Scientist: The target is a Sel1 repeat family protein from an unclassified Moritella: MDIMLKCFFLFWLCMVSGCESISHSNTQLEATLHQQMTHSYCYQYMYGDYNAAVDYDKAFYWCGKSIIEKNPNAMTLMGELYFLGLGRDKDLGKAYYWYEKAAERGHNHGQSMLDHMNENGLGVS

The starting antibody Fv, numbered sequentially along each chain, is: VH: EVQLVESGGSVVQPGRALRLSCAASGITLSNYYMYWVRQAPGKGLEWLGYIQKRNSGAYYADSVKGRFTISRDNSKNTLYLQMNSLRIEDTAVYYCAKDEDVEGDDNFLGLVWGQGTTVTVSS VL: QSVLTQPRSVSGSPGQSVTISCTGTSSDKRGEVDESWYQQHPGKAPKFMIYDVNKRPSGVPDRFSGSKSGNTASLIISGLQAEDEADYYCSSLTLDLDVVFGGGTQLTVL

The predicted pose of the binder on its target:
Amino acid sequence: MDIMLKCFFLFWLCMVSGCESISHSNTQLEATLHQQMTHSYCYQYMYGDYNAAVDYDKAFYWCGKSIIEKNPNAMTLMGELYFLGLGRDKDLGKAYYWYEKAAERGHNHGQSMLDHMNENGLGVS
Amino acid sequence: EVQLVESGGSVVQPGRALRLSCAASGITLSNYYMYWVRQAPGKGLEWLGYIQKRNSGAYYADSVKGRFTISRDNSKNTLYLQMNSLRIEDTAVYYCAKDEDVEGDDNFLGLVWGQGTTVTVSS
Amino acid sequence: QSVLTQPRSVSGSPGQSVTISCTGTSSDKRGEVDESWYQQHPGKAPKFMIYDVNKRPSGVPDRFSGSKSGNTASLIISGLQAEDEADYYCSSLTLDLDVVFGGGTQLTVL
């Protein structure tokens, strides 16, 4: 068996395997970038920046998309939308729910808000 | 081993009030979001409302808001549905349900149901 | 106003597979964050079958599965058995914390 032919075959196998790995990495990278963009839009419309003005209706939409991906940061921001009545009626019970869901997932600010609400009897009747 | 047993269903006239109970065993009710759902004869399921865990915050579907009140007595481990100004369309089987907290999973909705109690509103 | 639309009825033969669809409207502005499925035999309480689109609670056979594509969730029942004859309801939670049920689908096993 020709040594040159073995080298080409092994190189071809590496290229095919590398291509599949690159394709899988690109698919996971696209999914990760989508989640980061969804979370970024949630923050951008919540607080504003040089690219976007504050818009609490858009914050609600994008934070909702991020919650579908189980992002606890977005759960905390949803809690803030209800806690402060931003873009919708203030509702401490719904704020409590979303802060609790964030806290259950280890979100520190969500837990701090939940502790604050419990200590002051907020969202409990 | 978890059991939810509804009671208090009866035949009542329109305009009357009725209180349903949901007695729980195998769990502490205040650790869970608790729900009321009804099913009219031959119809589908209709959510009525829920009560928050650990506190008394309750939420209602528009169809019953202002007429129905959800409460919990932690010392009796019992959930209540107070139904005022009953109408013929309130005729249904009434279920209480517990939100299932599936360990290690990030779910928001999963209902485990009691057996139901029947309310008939007729003149 | 959230609406979940299911077919009124579906049928299948023992050993076959059936799919029950559950479609949300594009006009639902309250958002849906979770989907679940319930089985109800006549005169019985609903039974929790699927949560979070495609996950099974303990004790539910693996021939029950779920999926979602766009606004449509699906319950798939493979290897149909006579005891699968029941009504099936999809349900979702909105971002405003309302619970929505589909209209129900009657499954007949022929």

What is the site like?

Colleague: It is mostly helical, with hydrophobic F60, I67, Y97 and W98 and charged K70, K94, E100 and R105. Every structure and binding effect here is a computational prediction, not a measurement.

Scientist: The first trial changes VH Y to F at position 33 and VL E to I at 32. Y33 lies against target Y97 and hydrogen-bonds to E100; E32 grazes target I68. What happens to affinity?

Colleague: Predicted affinity is about the same, so the incumbent stays. F33 keeps the Y97 contact without the E100 bond, and I32 still grazes I68. The ring probably matters more than its hydroxyl.

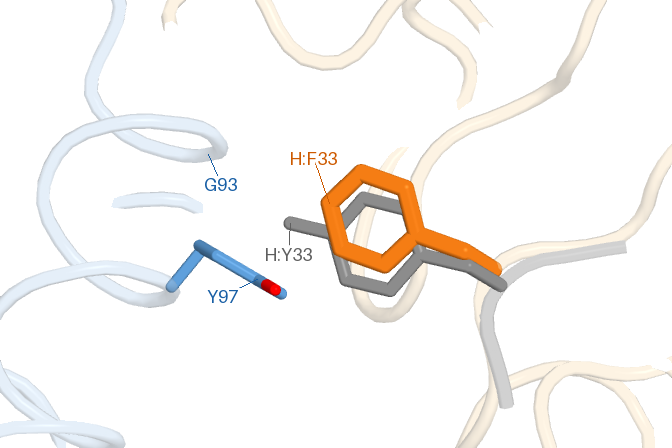
VH Y to F at 33 near target G93 and Y97, with the old side chain overlaid in gray, the new in orange and the target in blue. These views use one predicted model apiece and draw its polar contacts as dashes; the text counts only contacts that most of the models share.

Scientist: Next come VH G to H at 57, VH F to I at 108 and VL D to W at 52. G57 brushes target S125, F108 nestles among I67, K70, M75, W98, K101 and R105, and D52 pairs with K70. Does binding improve?

Colleague: No, predicted binding declines sharply. H57 finds no steady partner, I108 makes only a backbone bond to target Y97, and W52 leans on K70. Losing both aromatic packing and a salt bridge may explain it.

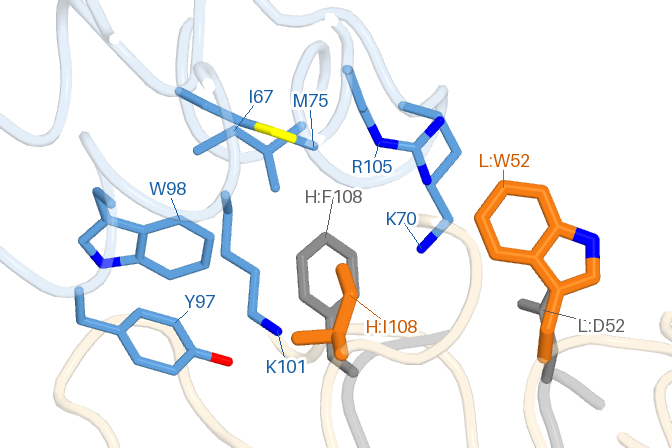
VH F to I at 108 and VL D to W at 52, with target I67, K70, M75 and W98.

Scientist: What about complex formation with VH Q to S at 52 and VL L to W at 95? Q52 bonds to the target's G93 backbone; L95 fits among F60, G64, I67, M78 and W98.

Colleague: It is predicted to be disfavoured. S52 loses contact, while W95 reaches toward target Y61, K65 and I68, giving up packing against I67, M78 and W98. Tryptophan may be too bulky for leucine's niche.

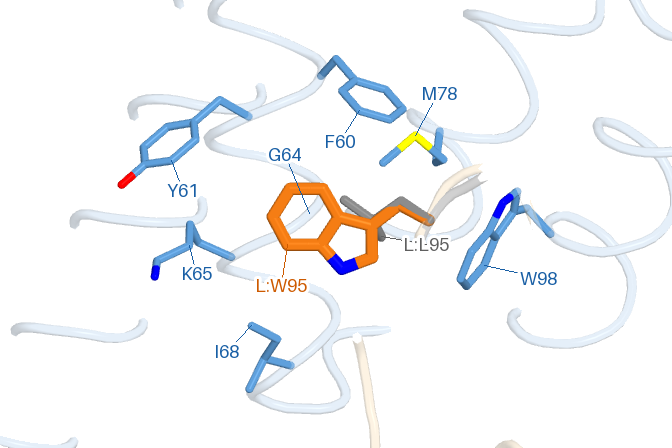
VL L to W at 95, with target F60, Y61, M78 and W98.

Scientist: Take VH N to L at 55 and VH D to E at 106. N55 touches target V124; D106 salt-bridges R105 and bonds through its backbone to K70. How does affinity respond?

Colleague: It is essentially unchanged in the prediction, and neither substitution is kept. L55 moves onto target Y96, and E106 retains the R105 bridge, suggesting either acid can serve.

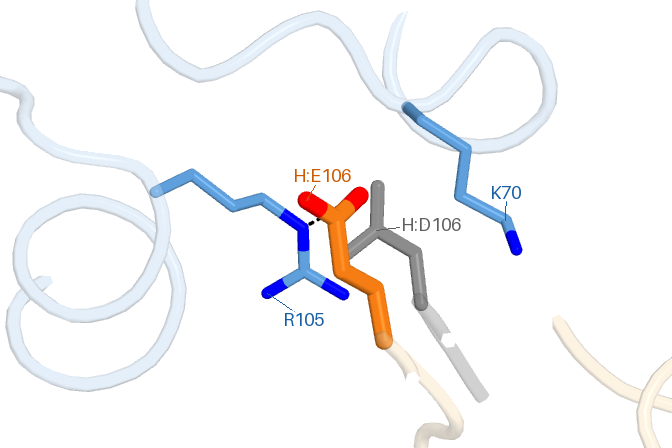
VH D to E at 106, with target K70 and R105.

Scientist: Now VH D to E at 106 accompanies VL L to W at 93, where leucine skims target Y97. Is binding better than the incumbent's?

Colleague: No, modelled binding is far weaker. E106 still bridges target R105, but W93 has no stable contact, and VL L95 and L97 lose interactions with target W98. Since E106 appeared in a neutral trial, I suspect tryptophan disturbs CDR-L3.

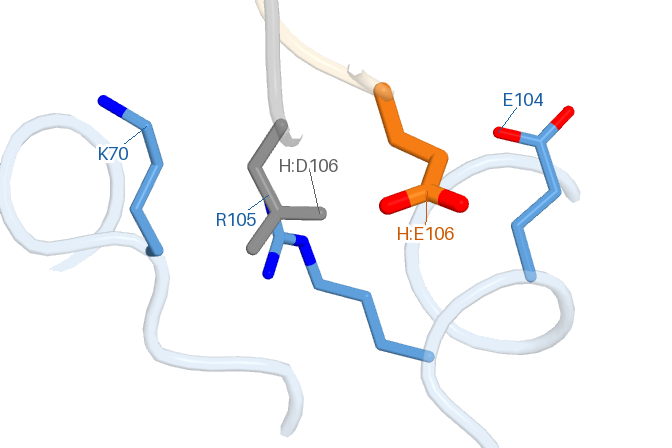
VH D to E at 106, with target K70, E104 and R105.

Scientist: Consider VH N to Q at 55, VH Y to Q at 59 and VL L to F at 93. N55 meets target V124, Y59 packs and hydrogen-bonds along D91, G93 and K94, and L93 skims Y97. Is complex formation affected?

Colleague: It is predicted to be favoured, and this becomes the incumbent. Q55 keeps target V124 and adds a bond to N118, F93 settles against Y97, and VH Q52 switches to the G123 backbone. Q59 only brushes K94. Longer polar reach and aromatic packing plausibly outweigh the lost tyrosine contacts, though no substitution earns credit alone.

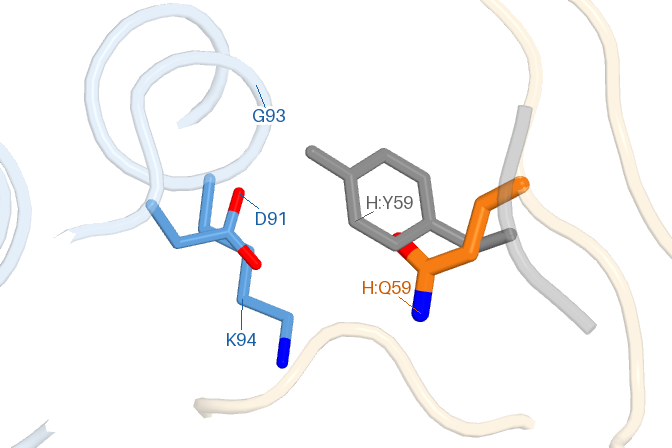
VH Y to Q at 59, with target D91, G93 and K94.

Scientist: What do VH G to D at 57 and VL D to I at 52 do to affinity? G57 borders target V124 and S125; D52 pairs with K70.

Colleague: They greatly reduce predicted affinity, and no reliable pose emerges. Isoleucine cannot form the salt bridge, and aspartate may crowd the target loop, but that is inference.

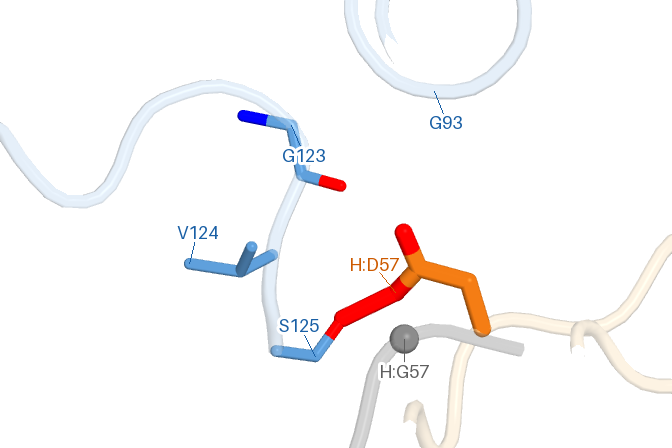
VH G to D at 57, with target G123, V124 and S125.

Scientist: Suppose VH G becomes L at 57, beside that loop, and VL F becomes D at 93, where the ring meets target Y97. Any improvement?

Colleague: No, predicted binding falls steeply, and the placement is uncertain. Aspartate removes the aromatic contact. Every replacement of G57 so far accompanies a large loss, hinting at little room there, although none is isolated.

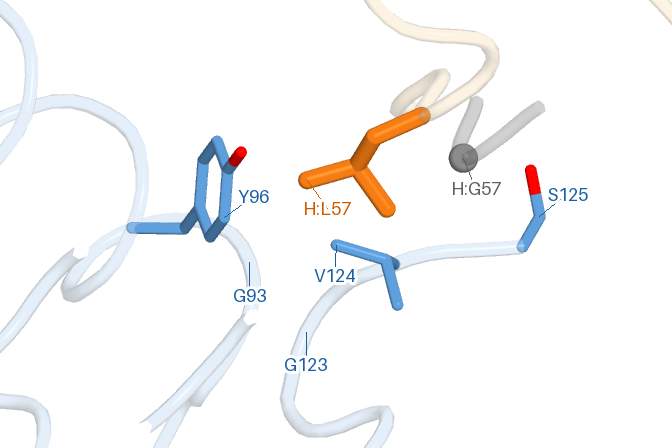
VH G to L at 57, with target Y96, V124 and S125.

Scientist: Another trial has VH Q to Y at 59, VL D to S at 28 and VL F to Y at 93. Q59 and D28 graze target K94 and K65 respectively, and F93 rests on Y97. How does the complex fare?

Colleague: Its formation is predicted to be strongly disfavoured. With no trustworthy pose, contacts cannot explain why, especially as the starting design accommodates VH Y59.

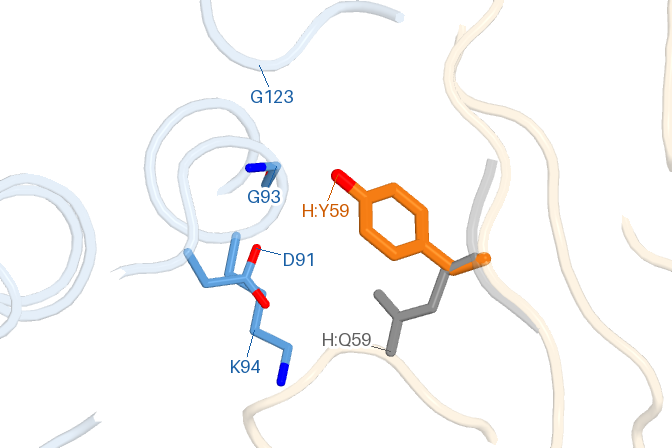
VH Q to Y at 59, overlaid on the incumbent's pose, with target D91, G93 and K94.

Scientist: Within VL, take R to K at 30, L to Y at 95 and D to R at 96. R30 brushes target F60, L95 fills its hydrophobic niche, and D96 bonds to Y82. Where does affinity go?

Colleague: Far down, by prediction. The pose shifts: Y95 packs only against target G64 and W98, R96 turns to Y97, and K30 makes glancing contacts. A bulky ring and a reversed charge near target K94 probably unseat CDR-L3.

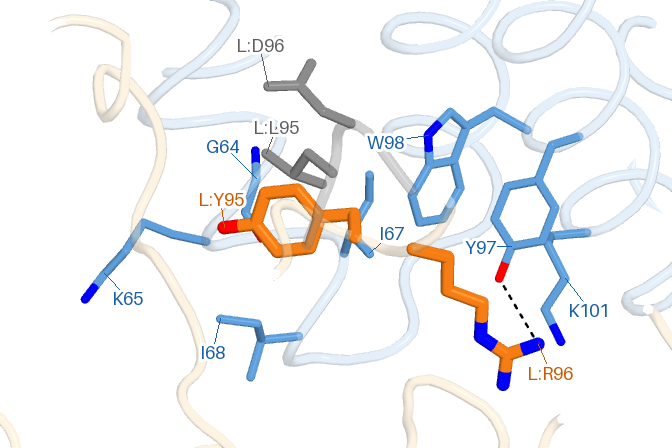
VL L to Y at 95 and D to R at 96, with target G64, Y97 and W98.

Scientist: Does binding improve with VH Q to E at 52 and VH S to D at 56? Those residues bond to the target backbone at G123 and V124 respectively.

Colleague: No, it is expected to be much weaker, with no dependable pose. Glutamate cannot donate a hydrogen bond as glutamine does, and two added acids may be poorly accommodated near target D91 and E100.

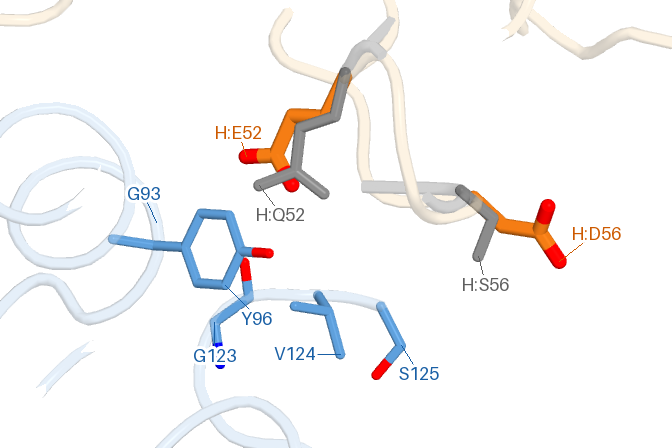
VH Q to E at 52 and S to D at 56, overlaid on the incumbent's pose, with target G123 and V124.

Scientist: What is the outlook for VL K to R at 29 and VL D to E at 52? K29 grazes target F60, and D52 salt-bridges K70.

Colleague: Complex formation is predicted to be favoured, giving a new incumbent. R29 has no steady contact, E52 keeps the bridge, and VH D106 regains its backbone bond to target K70. The longer acid may position that lysine better, though the contacts don't settle the cause.

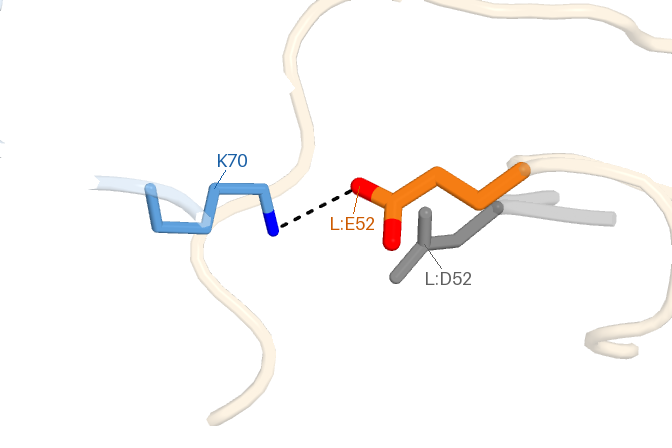
VL D to E at 52, with target K70.

Scientist: How does affinity respond to VH F to L at 108, VL V to A at 33 and VL T to D at 94? F108 packs among target I67, K70, M75 and W98, V33 meets I68, and T94 skims W98.

Colleague: Predicted affinity drops heavily. L108 and A33 make only faint contacts, D94 makes no lasting one, and VL L95 loses target M78. Smaller side chains probably leave the hydrophobic surface underfilled.

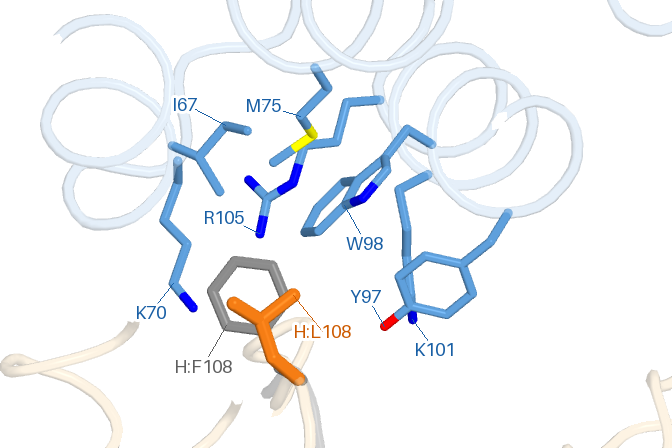
VH F to L at 108, with target I67, K70, M75 and W98.

Scientist: Do VH Q to G at 52 and VH Q to E at 59 beat the incumbent? Q52 bonds to target G123, and Q59 brushes K94.

Colleague: No, computed binding declines greatly. G52 loses contact, E59 sits near the like-charged target D91, and CDR-H2's bonds to N118 and V124 disappear. Repulsion and a lost anchor likely displace the loop.

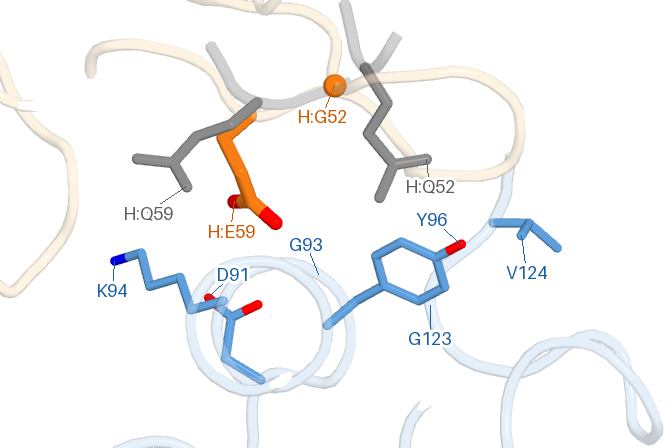
VH Q to G at 52 and Q to E at 59, with target D91, G123 and V124.

Scientist: Which design is best overall?

Colleague: The one with VH Q55 and Q59 and VL R29, E52 and F93. It is predicted to bind far better than the start, with a confidently modelled interface: VH: EVQLVESGGSVVQPGRALRLSCAASGITLSNYYMYWVRQAPGKGLEWLGYIQKRQSGAQYADSVKGRFTISRDNSKNTLYLQMNSLRIEDTAVYYCAKDEDVEGDDNFLGLVWGQGTTVTVSS VL: QSVLTQPRSVSGSPGQSVTISCTGTSSDRRGEVDESWYQQHPGKAPKFMIYEVNKRPSGVPDRFSGSKSGNTASLIISGLQAEDEADYYCSSFTLDLDVVFGGGTQLTVL

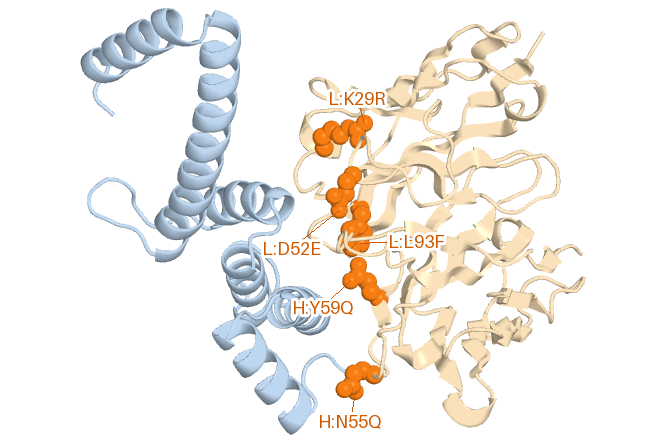
The final complex, target pale blue and binder pale orange, with side chains differing from the start as orange spheres.

Scientist: So what does this target want?

Colleague: The predictions favour a closely fitted hydrophobic core: phenylalanine at VH 108 against target I67, M75 and W98, leucines at VL 95 and 97 around W98, and rings at VH 33 and VL 93 against Y97. Around it, they favour acids at VL 52, VL 96 and VH 106, facing target K70, K94 and R105 respectively, and VH K53 facing E104. Glutamines at VH 52 and 55 and glycine at 57 suit the target's N118 to V124 stretch.

Although the substitutions come in groups, the predictions argue against shrinking VH F108, enlarging VL L95, putting tryptophan at VL 93, removing the acid at VL 52, or adding acids to CDR-H2.